The target is a DUF424 family protein from a Candidatus Woesearchaeota archaeon, possibly one domain of it: MNFIVAQKQGPHGIILIVTDKDLIGHLFSEGNKQLDLTKEFYHGEEKNKEQVKSILGQAQHLHVTGKHAVALGIEQNLIDPKRILWVQQVPHAEVVME

The starting antibody Fv, numbered sequentially along each chain, with H: and L: marking its heavy- and light-chain residues: VH: EVQLVESGGGLVQPGGSLRLSCAASGFIFRVGATHWVRQAPGKGLEWVASINVLRDSTSYADSVKGRFTISADTSKNTAYLQMNSLRAEDTAVYYCARRPSNVPFGVLSGLAYWGQGTLVTVSS VL: DIQMTQSPSSLSASVGDRVTITCRASQSISSYLAWYQQKPGKAPKLLIYSASNLQSGVPSRFSGSRSGTDFTLTISSLQPEDFATYYCQQDFRTPWTFGQGTKVEIK

Predicted starting complex, target first:
Amino acid sequence: MNFIVAQKQGPHGIILIVTDKDLIGHLFSEGNKQLDLTKEFYHGEEKNKEQVKSILGQAQHLHVTGKHAVALGIEQNLIDPKRILWVQQVPHAEVVME
Amino acid sequence: EVQLVESGGGLVQPGGSLRLSCAASGFIFRVGATHWVRQAPGKGLEWVASINVLRDSTSYADSVKGRFTISADTSKNTAYLQMNSLRAEDTAVYYCARRPSNVPFGVLSGLAYWGQGTLVTVSS
Amino acid sequence: DIQMTQSPSSLSASVGDRVTITCRASQSISSYLAWYQQKPGKAPKLLIYSASNLQSGVPSRFSGSRSGTDFTLTISSLQPEDFATYYCQQDFRTPWTFGQGTKVEIK
């Protein structure tokens, strides 16, 4: 399983954006909720699970999108399963790690 | 439901010691920092110390450096403030506080979560 | 260290009044400023974060703004439950610092 990883400089440090590869370029919409993965914000480099695990601790702000990316965040005890946004069965979560 | 509960306050003589506890629940404790903020009777708010377990970092106000030590036990979801060499000016209600960690978009929140506070009185 | 100078120290107002409290930072803090409300015997309650973002559950009569190093909390139409002490706080850099507070009293 591979991910698309974007890394951006935010005001408090690194913003790390981890998305399931197969979701990139898609738009998901459900009622008033939307995940627009066509945006350049999500463009990045392909990394495998172990590469992603090695960099998660560097993030000040983490975005995870997709069942595998969110599951990885939960596995690493960074994502609260009770605070997941679901859009067309696609999970998304954000955490500010300070 | 997020909860923070302080304990360990009381009456102590100058030069004495106390250990405060901040028991946390309803969030992933190791994510984000825990902060101690105090308020002397009739006075304003003063930040005292912070701990971020994930980053292995602590910070302190100049007024308490060398006398206070902040620590945490993640297996108990509890932060601690060890206060040594207490002075009369340390008399205050001590609050623990945290930011929400799971927020949409990357805007850093303020201190939305506070405990009820615990009173420390340093008096002869 | 960053000093936060809050004004006024106190004010008297009537229900329905527009109330404005200001806070000036001694140096740039970008938008890293929060506003808190505190009632006697209670912990502070977050009203505004990042200068202008309204905290969940806080009434829309509260708003925050920034102009350079000057920050303003506005209560558009004061309600009986708004009589309290208000604090600004910078969270740009440790040591975090608070303004001295503004007590809003009934006229």

All structures and outcomes here come from computed predictions, not measurements.

What does H:Val31Met do in CDR-H1? The modelled interface deteriorates sharply. The valine rests against the target's Leu78 and Met97, whereas with methionine no reliable binding arrangement emerges. Both side chains are hydrophobic, so the longer one may simply not fit.

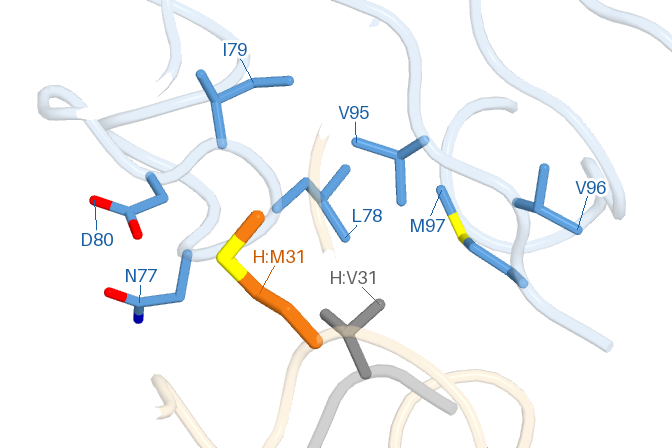
H:Val31Met near target Leu78 and Met97, with the old side chain gray, the new one orange and target residues blue. Each close-up shows one of several predicted models, with close polar atoms joined by dashes; the text goes by what most predictions agree on, which may be fewer bonds.

How does H:Asn102His fare in CDR-H3? It comes out ahead in the prediction and becomes the working design. Asparagine only leans on the target's Arg83. Histidine hydrogen-bonds to the backbone of Leu78 and Asp80 and packs against Ile79, Asp80, Arg83 and Val95, while the H:Gly106 backbone gains a bond to Glu94. A compact ring with polar nitrogens seems well suited to a site that mixes exposed backbone with hydrophobic side chains.

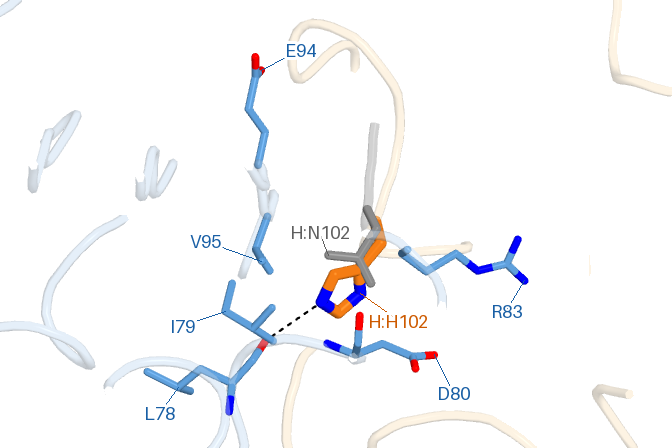
H:Asn102His among target Leu78, Ile79, Asp80, Arg83 and Val95.

What follows from H:Gly32Arg in CDR-H1? Predicted affinity decreases steeply, and the working design stands. Glycine just grazes the target's Met97 and Glu98, and the arginine variant cannot be placed with confidence. Although arginine could pair with a glutamate, there is probably too little room for it here.

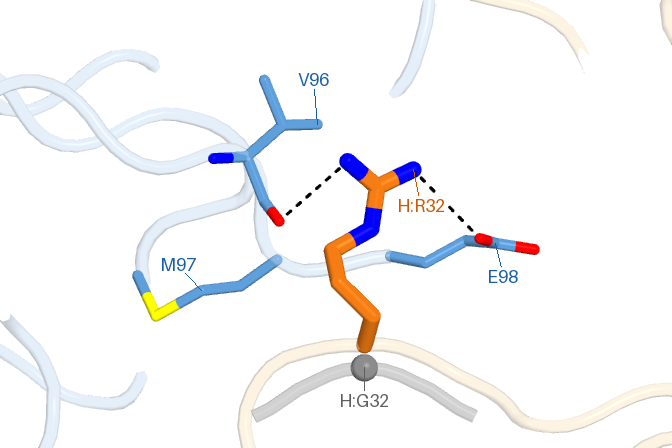
H:Gly32Arg beside target Val96, Met97 and Glu98.

What if CDR-H3 takes H:Pro100Lys, H:His102Val and H:Val103Glu together? The trio comes out behind in the prediction. H:100 has no consistent target contact either way, and H:103 stays marginal. Valine at H:102 gives up the histidine's bonds and packing, and the backbones of H:Phe105 and H:Gly106 release the target's Glu94, although H:Asn52 gains a bond to the Glu98 backbone. This round alone cannot apportion the blame.

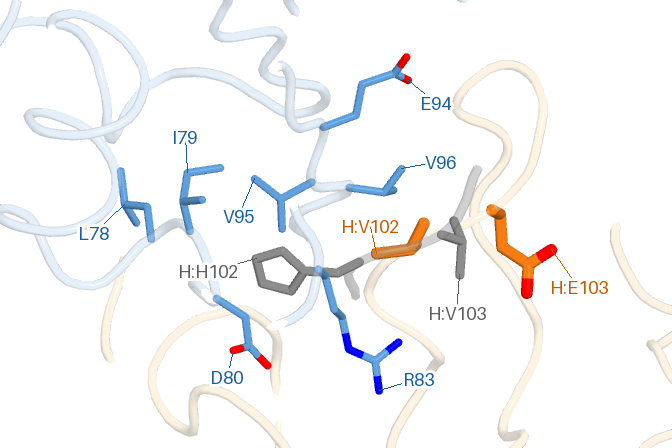
H:His102Val and H:Val103Glu with target Leu78 to Asp80, Arg83 and Glu94 to Val96.

How do H:Ile28Tyr, H:Gly32Arg and H:Leu54Gly work in combination? The modelled interface deteriorates greatly. The binder shifts, and H:Arg32 now reaches the target's Val96 backbone and Glu98. However, tyrosine retains only Asn77 from the isoleucine's contacts with Asn77 to Asp80, and glycine in CDR-H2 gives up the leucine's packing on Met97. H:Arg30 and H:Arg55 also lose bonds to the target backbone. The new contacts apparently cannot pay for those displaced.

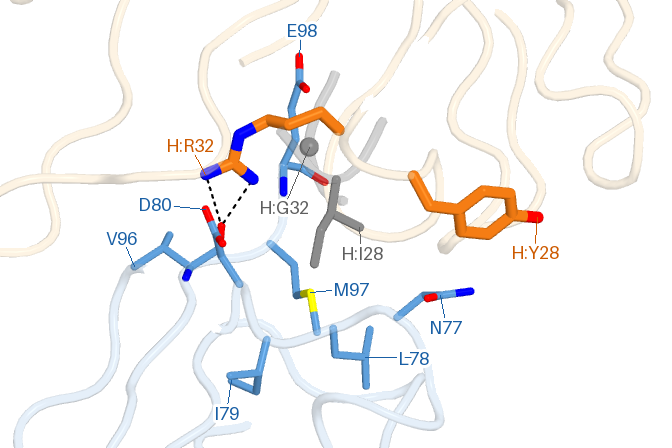
H:Ile28Tyr and H:Gly32Arg with target Asn77 to Asp80 and Val96 to Glu98.

What comes of combining H:Arg99Lys, H:Tyr113Gln and L:Tyr32Lys? Predicted affinity falls a long way. In the working design, H:Arg99 forms a salt bridge with the target's Glu98, H:Tyr113 brushes Arg83, and L:Tyr32 in CDR-L1 both packs against and hydrogen-bonds to His12. The variant has no dependable placement. Lysine preserves neither arginine's broad bonding group nor tyrosine's ring, but the three effects cannot be separated.

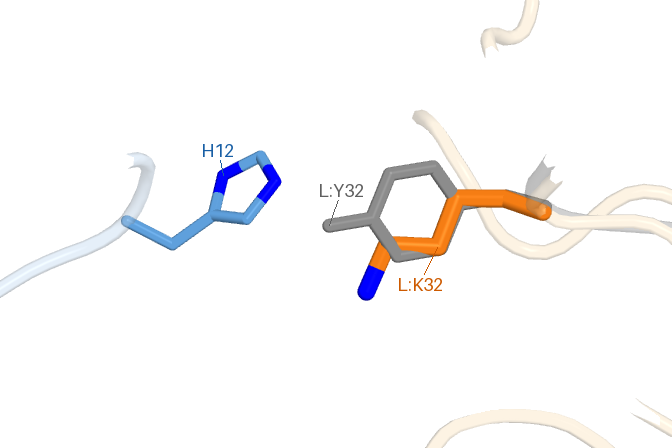
L:Tyr32Lys near target His12, with the variant overlaid on the earlier design's pose.

What is the effect of H:Arg55Asn in CDR-H2? This mutation lands far behind in the prediction. Arginine hydrogen-bonds to the target backbone at Gly57, Ala59 and Glu98, while asparagine only skims Gly57 and Gln60. H:Ala33 picks up packing on Glu98, but H:Ile28 loses Leu78 and H:Val31 loses Met97. Asparagine can donate hydrogen bonds, yet probably lacks the reach to bridge these two stretches of the target.

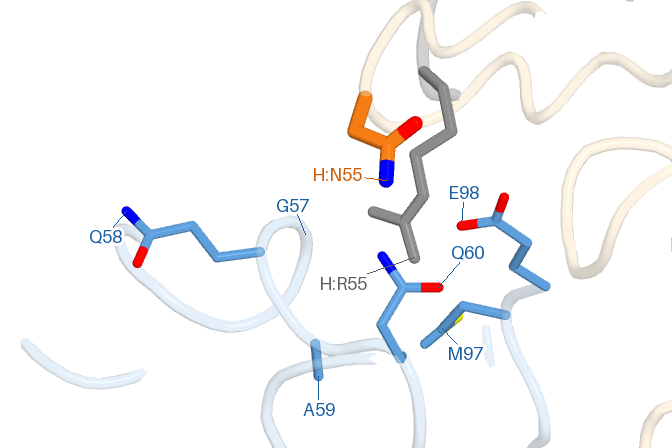
H:Arg55Asn with target Gly57 to Gln60, Met97 and Glu98.

Where do H:Ala33His, H:Arg55Gln and H:Pro104Lys lead? The modelled interface deteriorates severely. Histidine bonds to the backbone of the target's Glu98 and packs against that residue, while H:104 remains at the fringe of Glu94. Glutamine trades the arginine's backbone bonds for a bond to Gln60, and L:Tyr32 loses its bond to His12 despite added packing elsewhere on Val96. Losing the arginine is a plausible cause, though it is not isolated here.

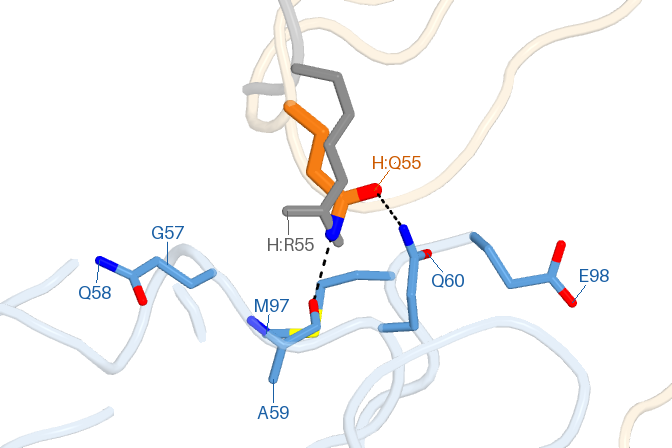
H:Arg55Gln with target Gly57 to Gln60, Met97 and Glu98.

What happens with H:Val31Thr, H:Asn52Leu and H:His102Val? Predicted affinity decreases drastically, and no trustworthy complex is modelled. Threonine brings a hydroxyl to the hydrophobic contact with the target's Leu78 and Met97, leucine replaces an asparagine on the edge of Met97 and Glu98, and valine removes the histidine's bonding ring. Any of these could contribute.

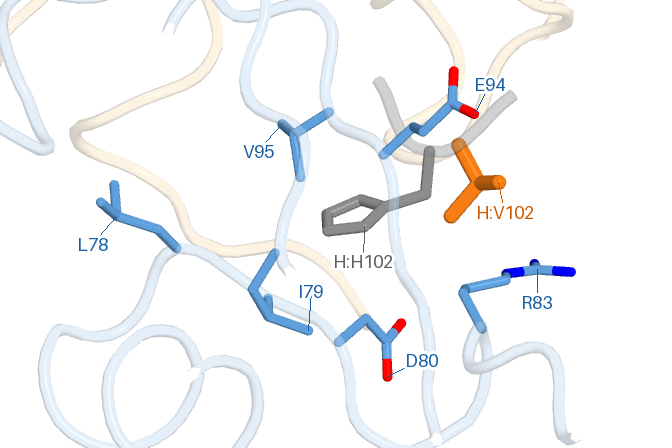
H:His102Val near target Leu78 to Asp80 and Arg83, with the variant overlaid on the earlier design's pose.

And what does H:His102Val do by itself? The modelled interface deteriorates. Valine makes only glancing contact with the target's Arg83 and Glu94, its side chain cannot hydrogen-bond to Leu78 or Asp80, and the backbone bonds from H:Phe105 and H:Gly106 to Glu94 disappear again. This mutation could account for the earlier CDR-H3 trio's decline, but not by itself for the previous round's larger fall.

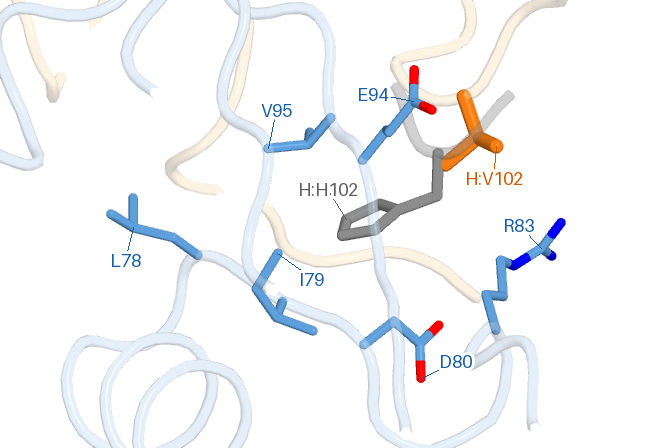
H:His102Val with target Leu78 to Asp80, Arg83, Glu94 and Val95.

How does the design respond to H:Arg55Leu? It comes out far behind in the prediction. Leucine packs against the target's Gln58 and Gln60 but cannot replace the arginine's backbone bonds, and H:His102 loses touch with Ile79. Gains by H:Ala33 on Glu98 and H:Asn52 on Met97 do not compensate. Together with the asparagine and glutamine variants, this suggests that H:55 needs both length and several hydrogen-bond donors.

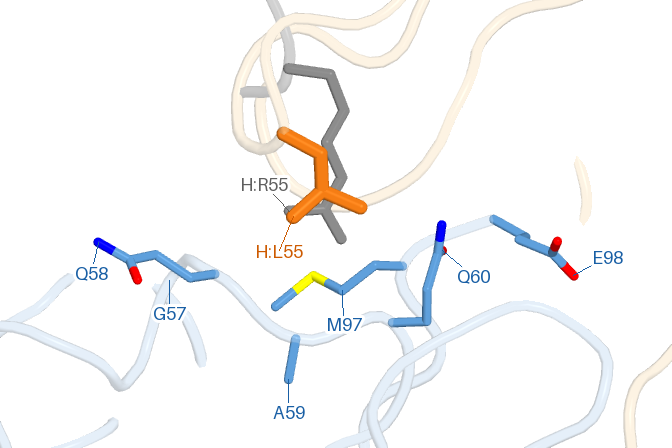
H:Arg55Leu with target Gly57 to Gln60, Met97 and Glu98.

What about a larger ring, H:His102Trp? Predicted affinity decreases. Of the histidine's contacts, tryptophan keeps only the packing on the target's Arg83, much like the original asparagine, and H:Arg30 loses its bond to the Asn77 backbone. The double ring is probably too bulky to settle where histidine does.

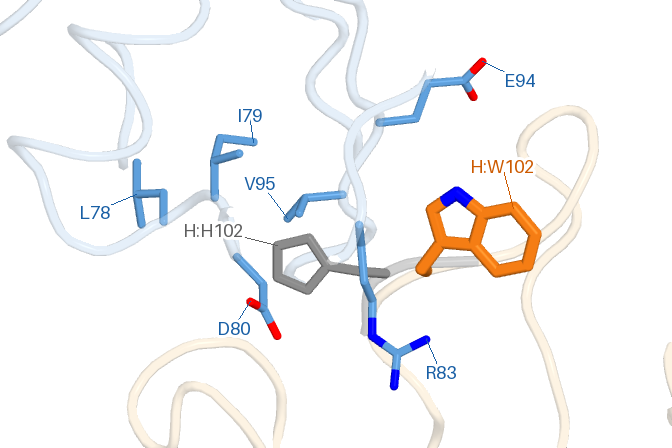
H:His102Trp with target Leu78 to Asp80, Arg83, Glu94 and Val95.

What results from H:Gly32Tyr? The modelled interface deteriorates dramatically. The glycine's light contact with the target's Met97 and Glu98 gives way to a complex too uncertain to interpret. Since tyrosine and arginine differ in chemistry but share bulk, crowding or a disturbed loop shape is the likelier explanation.

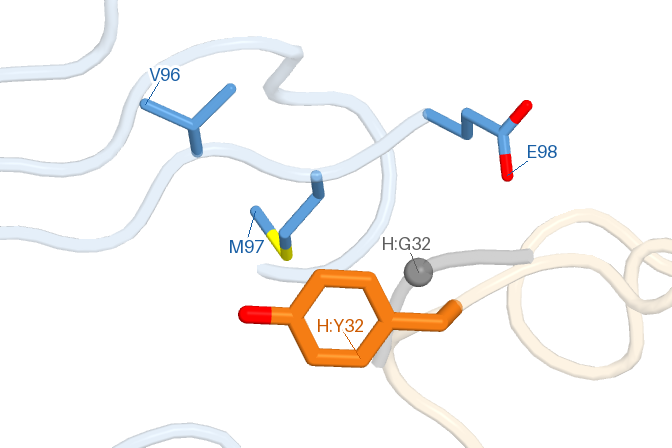
H:Gly32Tyr beside target Val96, Met97 and Glu98.

How does H:Phe105Arg play out in CDR-H3? The variant comes out behind in the prediction. Its backbone bond to the target's Glu94 survives, the arginine adds a bond to the Gln34 backbone, and the H:Gly26 backbone gains one to Arg83. The contacts do not explain the decline, so extra hydrogen bonds are no guarantee of improvement.

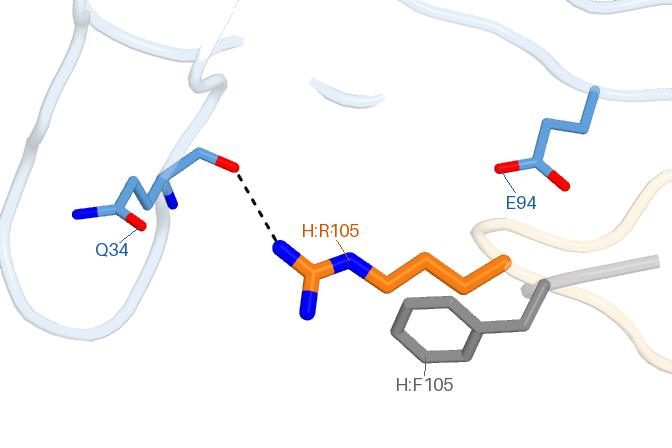
H:Phe105Arg with target Gln34 and Glu94.

What changes with H:Ile28Thr in CDR-H1? There is a large decrease in predicted affinity. Isoleucine lies along the target loop from Asn77 to Asp80, and with threonine the model finds no convincing placement. Both side chains are branched, so the isoleucine's greater hydrophobic surface is probably what matters.

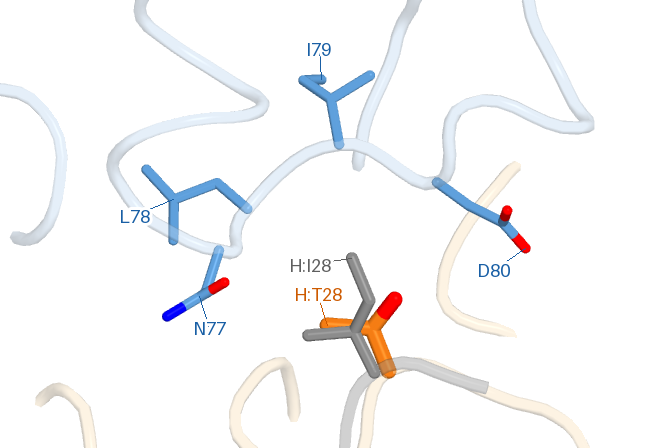
H:Ile28Thr against target Asn77, Leu78, Ile79 and Asp80.

What do H:Phe27Leu, H:Val103Tyr and H:Leu108Phe do together? The modelled interface improves, and this becomes the working design. H:27 goes from no consistent contact to brushing the target's Asp80. In CDR-H3, tyrosine packs against Leu85 where valine merely grazed Glu94 and Val96, and phenylalanine packs against His12, Gln60 and Val96 where leucine only skimmed Val96 and Glu98. H:His102 loses its bond to Asp80, and the H:Phe105 and H:Gly106 bonds to Glu94 go too. Broader aromatic packing plausibly outweighs those losses, though no single mutation can be credited.

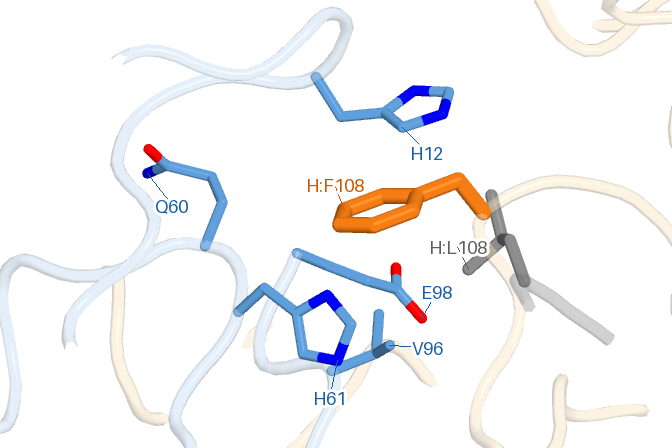
H:Leu108Phe with target His12, Gln60, His61, Val96 and Glu98.

How does this working design take H:Ile28Gly, H:Arg55Val and H:Val107Pro? It falls far behind in the prediction, leaving no credible model of the complex. Glycine removes the side chain lying on the target's Asn77, Ile79 and Asp80, valine cannot make the arginine's backbone bonds, and proline constrains a CDR-H3 position that only brushed Val96. The first two fit earlier losses at those positions, while proline's share is unknown.

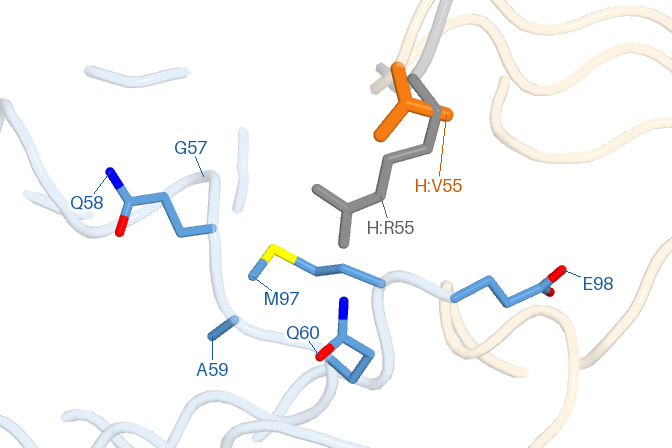
H:Arg55Val near target Gly57 to Gln60 and Glu98, with the variant overlaid on the earlier design's pose.

The best design overall carries H:Phe27Leu, H:Asn102His, H:Val103Tyr and H:Leu108Phe, and has a confidently modelled interface that comes out far ahead of the start: VH: EVQLVESGGGLVQPGGSLRLSCAASGLIFRVGATHWVRQAPGKGLEWVASINVLRDSTSYADSVKGRFTISADTSKNTAYLQMNSLRAEDTAVYYCARRPSHYPFGVFSGLAYWGQGTLVTVSS VL: DIQMTQSPSSLSASVGDRVTITCRASQSISSYLAWYQQKPGKAPKLLIYSASNLQSGVPSRFSGSRSGTDFTLTISSLQPEDFATYYCQQDFRTPWTFGQGTKVEIK

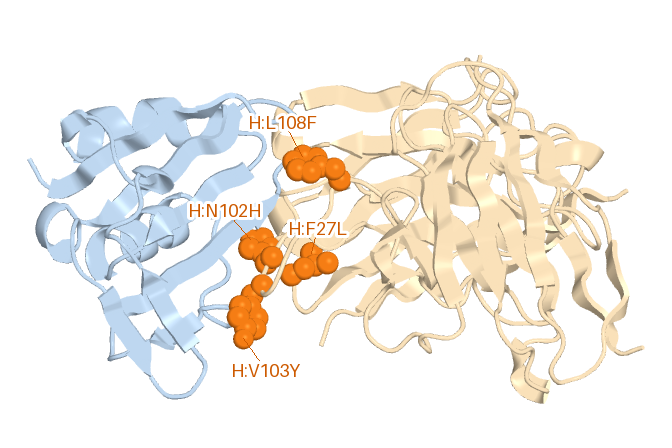
The whole final complex, with the target pale blue, the binder pale orange and side chains that differ from the start as orange spheres.

Against this target, the predictions favor a binder that engages both the Asn77 to Asp80 loop and the Val95 to Glu98 end of the chain. Single mutations support hydrophobic isoleucine at H:28 along that loop, compact valine at H:31 against Leu78 and Met97, and glycine at H:32. They also support a long, multiple donor, arginine, at H:55 for the backbone of Gly57, Ala59 and Glu98, and histidine's small polar ring at H:102 for the Leu78 backbone and nearby side chains.

Aromatic rings at H:103, on Leu85, and H:108, on His12, Gln60 and Val96, are favored as a set with H:Leu27. The best model also retains H:Leu54 on Leu78 and Met97, H:Arg30 and H:Ser101 bonded to target backbone, the H:Arg99 salt bridge to Glu98, and L:Tyr32 on His12, though none was tested alone.

The predictions disfavor bulk at H:32, methionine at H:31, a smaller polar residue at H:28, shorter side chains at H:55, valine or tryptophan at H:102, and arginine in place of H:Phe105.